The problem at this site on flavodoxin, from the Terrabacteria group, is how to cover helices and loops crowded with acidic side chains and interspersed with aromatic rings. Carboxylates are well solvated, so a binder has to make up for any water it strips from them. The binder here is a nanobody. Every structure and outcome below comes from computation, with no measured affinity behind it.

Target sequence: MKTVLVVYWSMSGNTELMAKKISEGADADLFTIDEISPEEALKYDKIAFGCPSMGDEFEEGEEFYQWYQNLEYQLDGKKIAIFGSYGWGSGEWMEDWEERLEEAGYDLFEEALMVNEAPGPQEEEDCFNFGKRFKDY

Starting nanobody: ELQLVESGGGLVQAGGSLTVSCAASGFDIRFFVMGWSRQAPGKERELVAYIRIKGRTTYEDTVKGRFTISRDNAKNTLYLQMNSLKPEDTAMYYCARADLFSRRWDYWGQGTQVTVSG

The predicted pose of the binder on its target:
Amino acid sequence: MKTVLVVYWSMSGNTELMAKKISEGADADLFTIDEISPEEALKYDKIAFGCPSMGDEFEEGEEFYQWYQNLEYQLDGKKIAIFGSYGWGSGEWMEDWEERLEEAGYDLFEEALMVNEAPGPQEEEDCFNFGKRFKDY
Amino acid sequence: ELQLVESGGGLVQAGGSLTVSCAASGFDIRFFVMGWSRQAPGKERELVAYIRIKGRTTYEDTVKGRFTISRDNAKNTLYLQMNSLKPEDTAMYYCARADLFSRRWDYWGQGTQVTVSG
Repeated sequence: MKTVLVVYWSMSGNTELMAKKISEGADADLFTIDEISPEEALKYDKIAFGCPSMGDEFEEGEEFYQWYQNLEYQLDGKKIAIFGSYGWGSGEWMEDWEERLEEAGYDLFEEALMVNEAPGPQEEEDCFNFGKRFKDY
Repeated sequence: ELQLVESGGGLVQAGGSLTVSCAASGFDIRFFVMGWSRQAPGKERELVAYIRIKGRTTYEDTVKGRFTISRDNAKNTLYLQMNSLKPEDTAMYYCARADLFSRRWDYWGQGTQVTVSG
């Protein structure tokens, strides 16, 4: 079991690519929400969560919500990062996620890492470096 | 226990103003998207306004410029200030909360009646 977990949900594969690059940089264990339970995820001291930003549209995050909802209340003492891609809109729901974690007093690493649509080479480098910094956090 | 309790409804003349309130208990409104919906007799419930966790507000087109959603996190209370009221605004007004990820309105109050005459 490595010191960093990267766990994510992805629709189009954009957040999946981010998760892979972040995991490489952090030398992390990498799972989808289907591959790891919340209880097992909570065994890690450092957790990076990936979910695409949904903008103002309906229910696309329901699978992530069902997996995540009770886990969030148990993040005390953890070091947390959040990331995801977005297609349209301005990423407001990622900003809401960041704000909720901060208002709850959790230890959030940097700002949410957001990429518009598919990551290109620069964004892949940014994700790798984000993971590297998170490992050292 | 989760509760959303609306108040402040009543009868008001067209062109007038009214503020309705929603007192929340059992959860902290600052961690949720909060909103107001309304249902006129014989109509489906329609979203009127909502306020996001970081404070950005969104309004239905027919109330833009007349209605203002706000919240007081210290009192755990949501507000809808309604100005320039029209008879078409007559409805039962419901407070609701939504989950950040699913955008599903997962809990509703019992409503407060607003009646606009004239």

Residues are numbered sequentially along each chain, not by an antibody scheme. All edits are to the binder, and each candidate is made from and compared with the best design so far.

## Candidate 1: position 54

Q: Characterise the predicted binding outcome of leucine in place of Lys54, in CDR2.

A: Impaired binding is predicted. Lys54 rests against the target's Glu99 and makes a backbone hydrogen bond to its Asp96. The candidate cannot be placed reliably on the target, so its contacts are unknown. Losing a positive charge beside an acidic helix may be costly in this starting context.

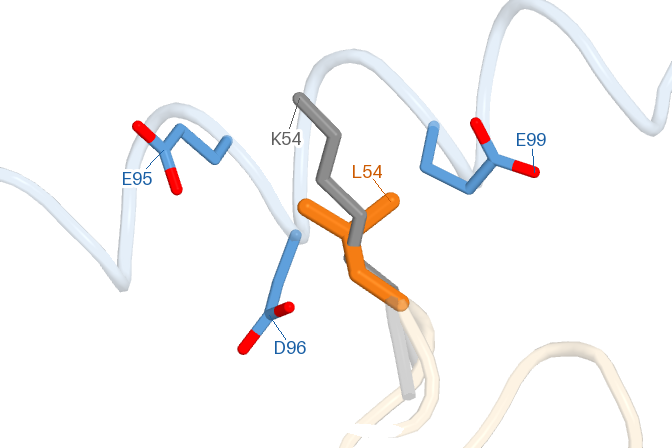
Leucine (orange) in place of Lys54 (gray), with target residues Glu95, Asp96 and Glu99 (blue). Each close-up shows one of several predicted models, with close polar atoms joined by dashes; a bond that most other predictions lack is treated as absent in the text.

## Candidate 2: position 30

Q: Is predicted binding gained or reduced with serine in place of Arg30, in CDR1?

A: Reduced, in the prediction. Arg30 forms a salt bridge with the target's Glu103. No dependable structure emerges with serine, but a short, neutral side chain presumably cannot replace that pairing.

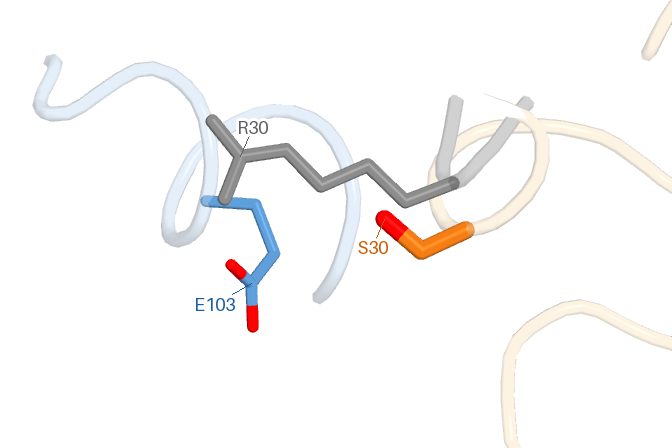
Serine in place of Arg30, with the target's Glu103.

## Candidate 3: position 101

Q: True or false: leucine in place of Phe101, in CDR3, strengthens predicted binding.

A: False; modelled binding gets weaker. Phe101 nestles among the target's Phe64, Tyr65, Tyr68, Trp93 and Trp97. Leucine's placement is uncertain. Although hydrophobic, it lacks the broad, flat ring that probably suits this aromatic pocket.

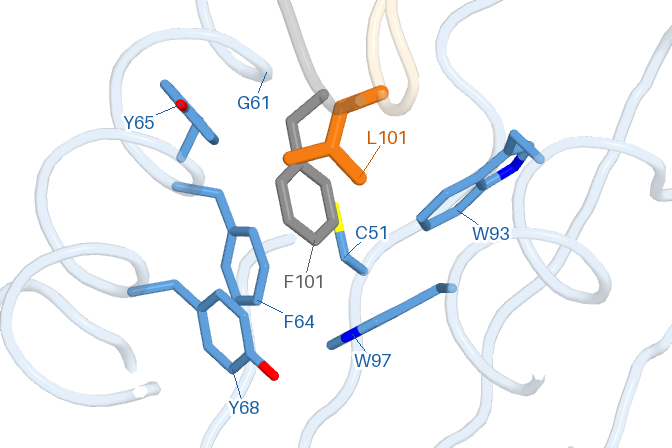
Leucine in place of Phe101, with target residues including Phe64, Tyr65, Tyr68, Trp93 and Trp97.

## Candidate 4: position 99

Q: Characterise the predicted effect of glutamate in place of Asp99, in CDR3.

A: Improved binding is predicted, and the edit is kept. Asp99 lies against the target's Tyr65, whereas the longer glutamate only grazes it, and the nanobody shifts. The binder's Val33 now meets target Asp96, its Arg52 gains a salt bridge to target Glu95, and its Ile53 trades target Asp96 for Glu103. Backbone hydrogen bonds from binder Phe31 to target Arg100 and from binder Lys54 to target Asp96 are lost. The benefit seems to come from this resettling.

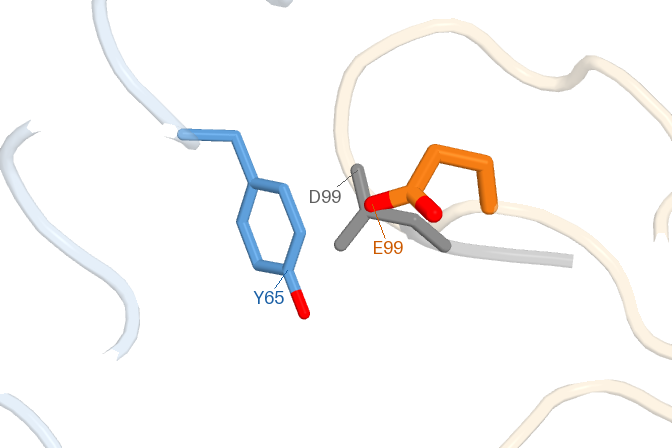
Glutamate in place of Asp99, with the target's Tyr65.

## Candidate 5: position 103

Q: Is predicted binding gained or reduced with serine in place of Arg103, in CDR3?

A: Predicted binding is reduced. Arg103 only brushes the target's Gly55, Asp56 and Glu92, and the serine candidate has no clear arrangement, so direct contacts explain little. Longer-range attraction to the acidic surface may matter.

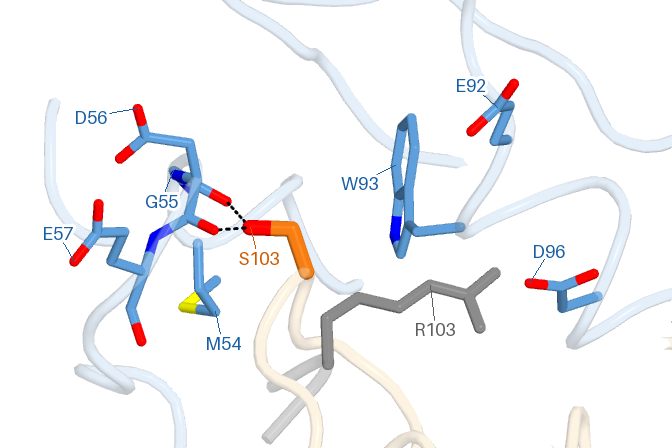
Serine in place of Arg103, with target residues including Gly55, Asp56 and Glu92.

## Candidate 6: position 32

Q: True or false: tryptophan in place of Phe32, in CDR1, strengthens predicted binding.

A: True, computed binding improves, and the edit carries forward. Both rings lean on the target's Arg100, and the binder's Phe31 now recovers its backbone hydrogen bond to that residue. The larger, electron-rich indole may give the arginine a better surface to lie against.

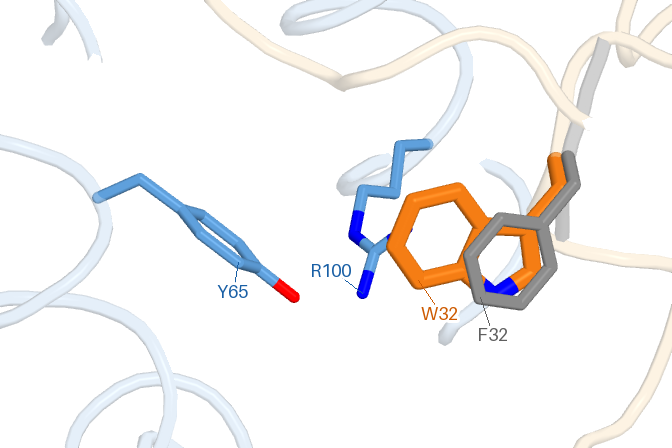
Tryptophan in place of Phe32, with the target's Tyr65 and Arg100.

## Candidate 7: position 53

Q: Characterise the predicted binding outcome of arginine in place of Ile53, in CDR2.

A: Severely impaired binding is expected. Ile53 fits against the target's Glu99, Arg100 and Glu103. Arginine yields no trustworthy model. Despite the nearby acids, it may crowd this spot or be repelled by the target's Arg100.

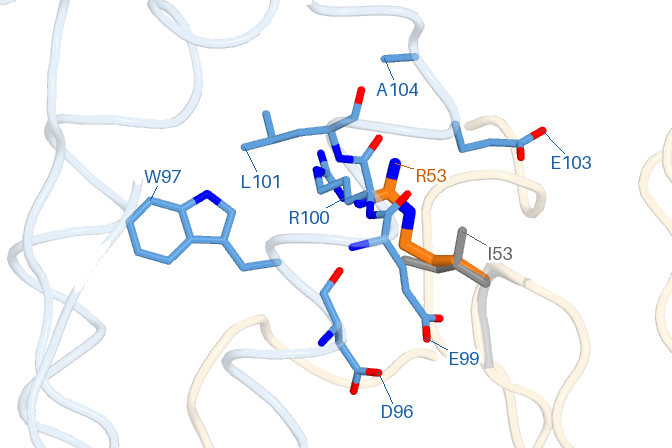
Arginine in place of Ile53, overlaid on the earlier design's pose, with target residues including Glu99, Arg100 and Glu103.

## Candidate 8: positions 50, 56, 102 and 103

Q: Is predicted binding gained or reduced with tryptophan in place of Tyr50, glycine in place of Arg56, aspartate in place of Ser102 and lysine in place of Arg103?

A: Greatly reduced, as modelled. In CDR2, Tyr50 hydrogen-bonds to target Glu92, and Arg56 pairs with target Glu99. In CDR3, Ser102 has no lasting partner, while Arg103 touches target Gly55 and bridges to target Asp56. The new contacts are unresolved. A more negative binder plausibly suits this site poorly, but this candidate cannot single out an edit.

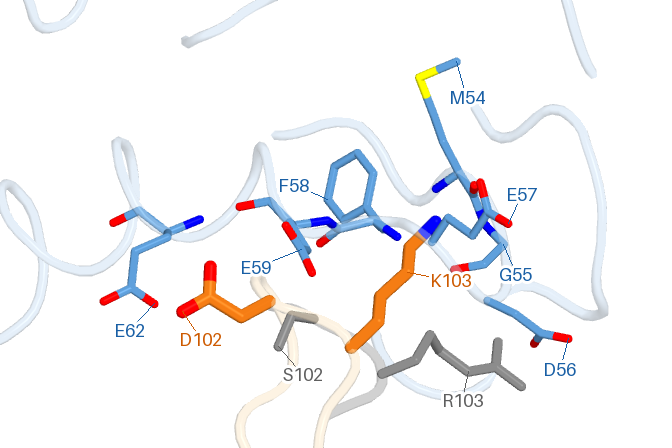
Lysine in place of Arg103 and aspartate in place of Ser102, overlaid on the earlier pose, with target residues including Gly55, Asp56, Glu59 and Glu62.

## Candidate 9: position 101

Q: True or false: valine in place of Phe101 strengthens predicted binding.

A: False; predicted binding gets much weaker. The ring contacts the target's Cys51, Phe64, Tyr65, Tyr68 and Trp97. Valine cannot be positioned with confidence, but it is smaller even than leucine and probably leaves more of the pocket empty.

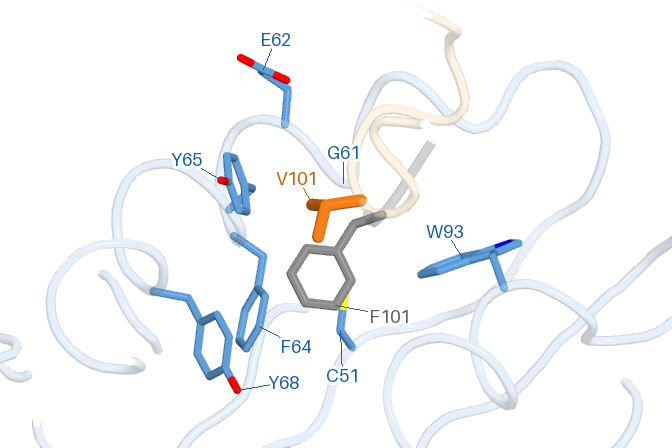
Valine in place of Phe101, overlaid on the earlier pose, with target residues including Cys51, Phe64, Tyr65 and Tyr68.

## Candidate 10: positions 28, 32, 54 and 103

Q: Characterise the predicted effect of proline in place of Asp28, tyrosine in place of Trp32, leucine in place of Lys54 and proline in place of Arg103.

A: Heavily impaired binding is predicted. Asp28, in CDR1, has no regular target contact, but Trp32 meets target Arg100, and Lys54 and Arg103 form salt bridges with target Glu102 and Asp56, respectively. No reliable complex results. The edits remove both bridging charges, and prolines may distort the loops, though these effects cannot be separated.

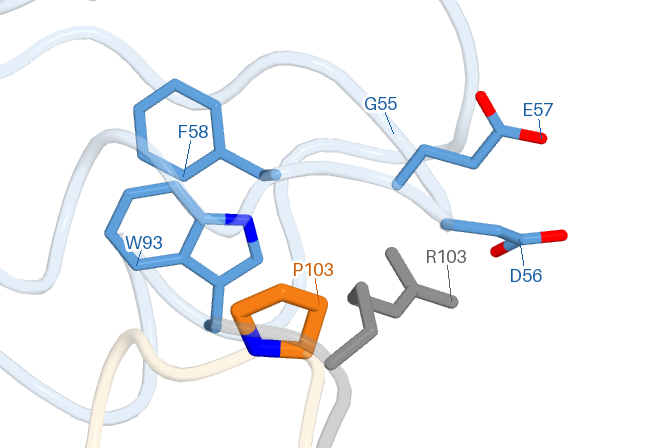
Proline in place of Arg103, overlaid on the earlier pose, with target residues including Gly55 and Asp56.

## Candidate 11: position 52

Q: Is predicted binding gained or reduced with leucine in place of Arg52, in CDR2?

A: Computed binding is sharply reduced. Arg52 forms salt bridges with the target's Glu95 and Asp96 and hydrogen-bonds to the backbone of its Glu92. Where leucine would sit is unclear, but a hydrocarbon side chain can supply neither interaction.

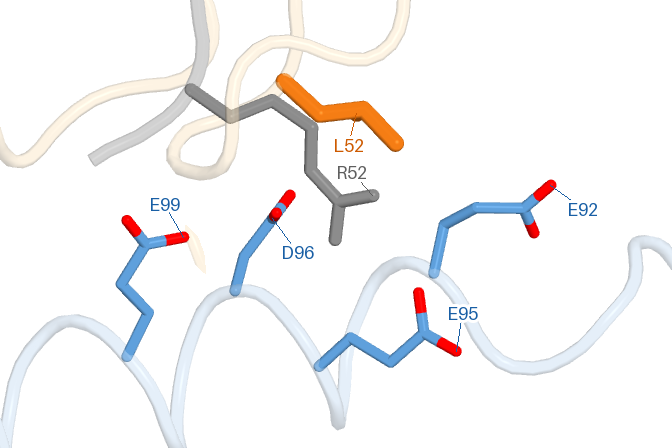
Leucine in place of Arg52, with the target's Glu92, Glu95, Asp96 and Glu99.

## Candidate 12: position 52

Q: True or false: tyrosine in place of Arg52 strengthens predicted binding.

A: False; modelled binding is far weaker, with no settled geometry. Tyrosine can donate a hydrogen bond but has no charge to offer the target's Glu95 and Asp96. Taken with leucine, this suggests that the position needs a cation.

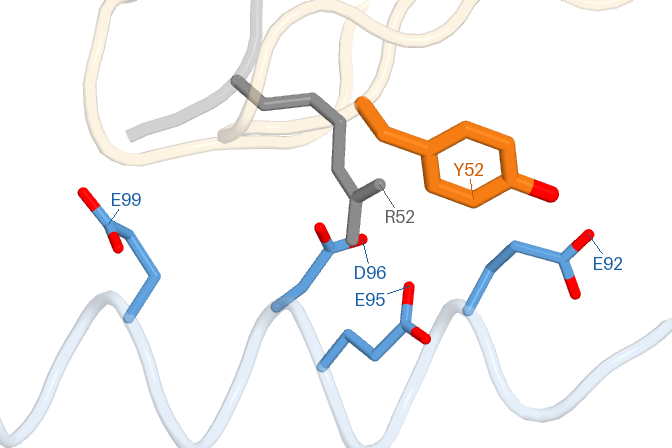
Tyrosine in place of Arg52, with the target's Glu92, Glu95, Asp96 and Glu99.

## Candidate 13: positions 52, 101, 103 and 104

Q: Characterise the predicted effect of serine in place of Arg52, methionine in place of Phe101, lysine in place of Arg103 and threonine in place of Arg104.

A: Greatly impaired binding is predicted. The binder gives up the salt bridges of Arg52 and the ring of Phe101. It also changes Arg103, the partner of target Asp56, and Arg104, which skims target Glu59. The resulting structure is uncertain. Earlier candidates make the first two edits likely contributors, without isolating these particular replacements.

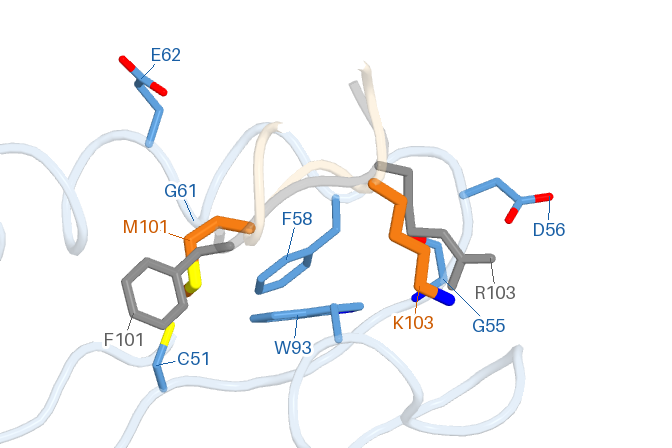
Methionine in place of Phe101 and lysine in place of Arg103, overlaid on the earlier pose, with target residues including Cys51, Asp56 and Trp93.

## Candidate 14: position 102

Q: Is predicted binding gained or reduced with aspartate in place of Ser102 alone?

A: Strongly reduced, in the prediction. Ser102 makes no consistent contact, and aspartate gives no dependable model. Repulsion from the target's nearby Glu59 and Glu62 is a reasonable guess. This edit alone could have been enough to undermine candidate 8.

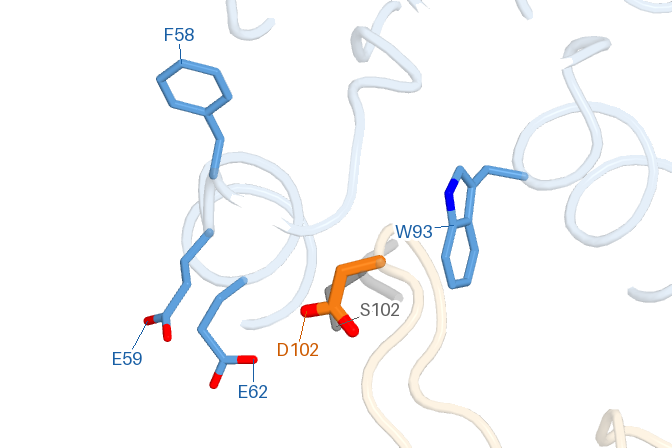
Aspartate in place of Ser102, with the target's Phe58, Glu59, Glu62 and Trp93.

## Candidate 15: position 28

Q: True or false: alanine in place of Asp28 strengthens predicted binding.

A: True, predicted binding improves, and alanine stays. Neither residue holds a contact with the target, so contacts do not explain the gain. Removing a negative charge may ease repulsion at a distance.

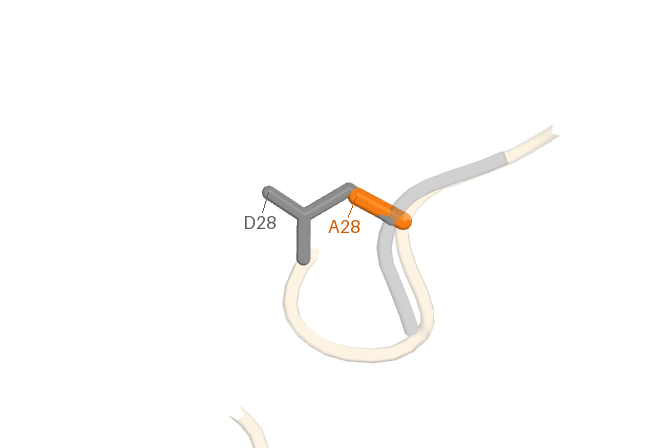
Alanine in place of Asp28, with no target residue near enough to draw.

## Candidate 16: positions 30, 31, 56 and 104

Q: Characterise the predicted effect of serine in place of Arg30, isoleucine in place of Phe31, glycine in place of Arg56 and serine in place of Arg104.

A: Severely impaired binding is computed. The three arginines form salt bridges with the target's Glu103, Glu99 and Glu62, respectively, and Phe31 lies against target Glu103 and Ala104. The replacements cannot be reliably located. Shedding so much positive charge probably hurts, although each edit's share is unknown.

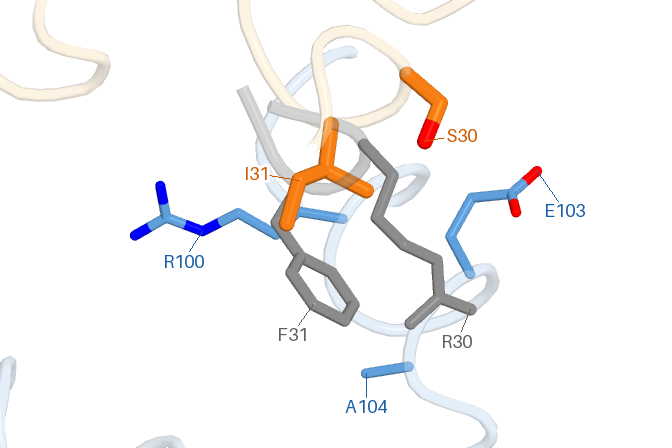
Isoleucine in place of Phe31 and serine in place of Arg30, with the target's Arg100, Glu103 and Ala104.

## Candidate 17: positions 54, 56, 98 and 106

Q: Is predicted binding gained or reduced with leucine in place of Lys54, histidine in place of Arg56, arginine in place of Ala98 and serine in place of Asp106?

A: Gained, as modelled, and all four edits are kept. Leu54 loses lysine's salt bridge to target Glu102, but keeps the backbone hydrogen bond to target Glu99 and lies along the target's Glu99, Glu102 and Glu103. His56 gives up arginine's bridge to target Glu99, which the binder's Arg52 now engages.

In CDR3, Arg98 bridges to target Asp96 where alanine had no stable contact, and position 106 remains unengaged. The binder's Leu100 gains contact with target Asp96, while its Arg104 loses the bridge to target Glu62. Leucine at 54 was unfavorable alone in candidate 1, so the changed context may compensate for it, but no single edit can take the credit.

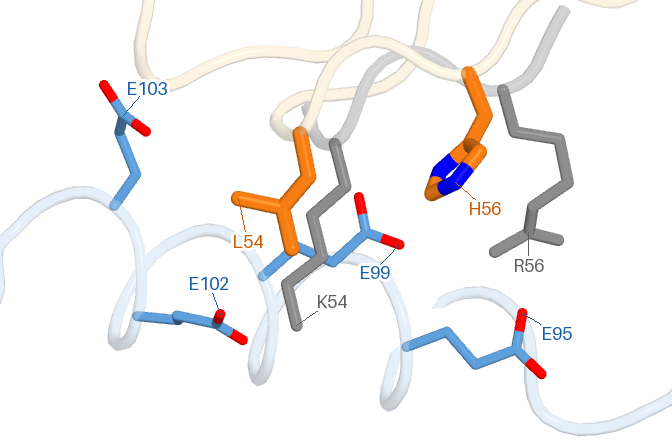
Leucine in place of Lys54 and histidine in place of Arg56, with the target's Glu95, Glu99, Glu102 and Glu103.

## What this target wants

Candidate 17 is the best design overall, with a confidently modelled interface and far better predicted binding than the start. It carries Ala28, Trp32, Leu54, His56, Arg98, Glu99 and Ser106.

Final nanobody: ELQLVESGGGLVQAGGSLTVSCAASGFAIRFWVMGWSRQAPGKERELVAYIRILGHTTYEDTVKGRFTISRDNAKNTLYLQMNSLKPEDTAMYYCARRELFSRRWSYWGQGTQVTVSG

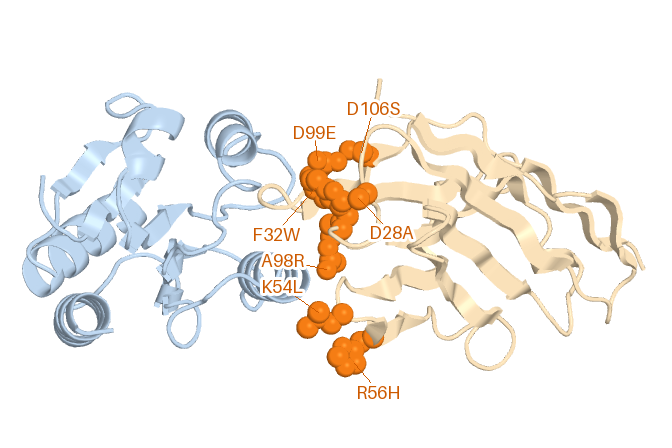
The whole final complex, with the target pale blue, the binder pale orange and side chains that differ from the start as orange spheres.

The predictions favor an aromatic anchor with positive charges around it. The binder's Phe101 fills the target's aromatic pocket, with Leu100 alongside. Phe31, Trp32 and Ile53 give the binder a hydrophobic face around target Arg100, and glutamate at binder position 99 appears to help indirectly, through the pose.

Arginines meet the acids: binder position 30 pairs with target Glu103, and 52 with target Glu95, Asp96 and Glu99. In the final model, binder positions 98, 103 and 104 pair with target Asp96, Glu92 and Glu59, respectively.

The predictions disfavor smaller aliphatic side chains at binder position 101, neutral replacements at 30, 52 or 103, and aspartate at 28 or 102, even though neither position shows a steady contact. Positive charge must also fit its surroundings: at position 53, beside the target's own arginine, they strongly favor isoleucine over arginine.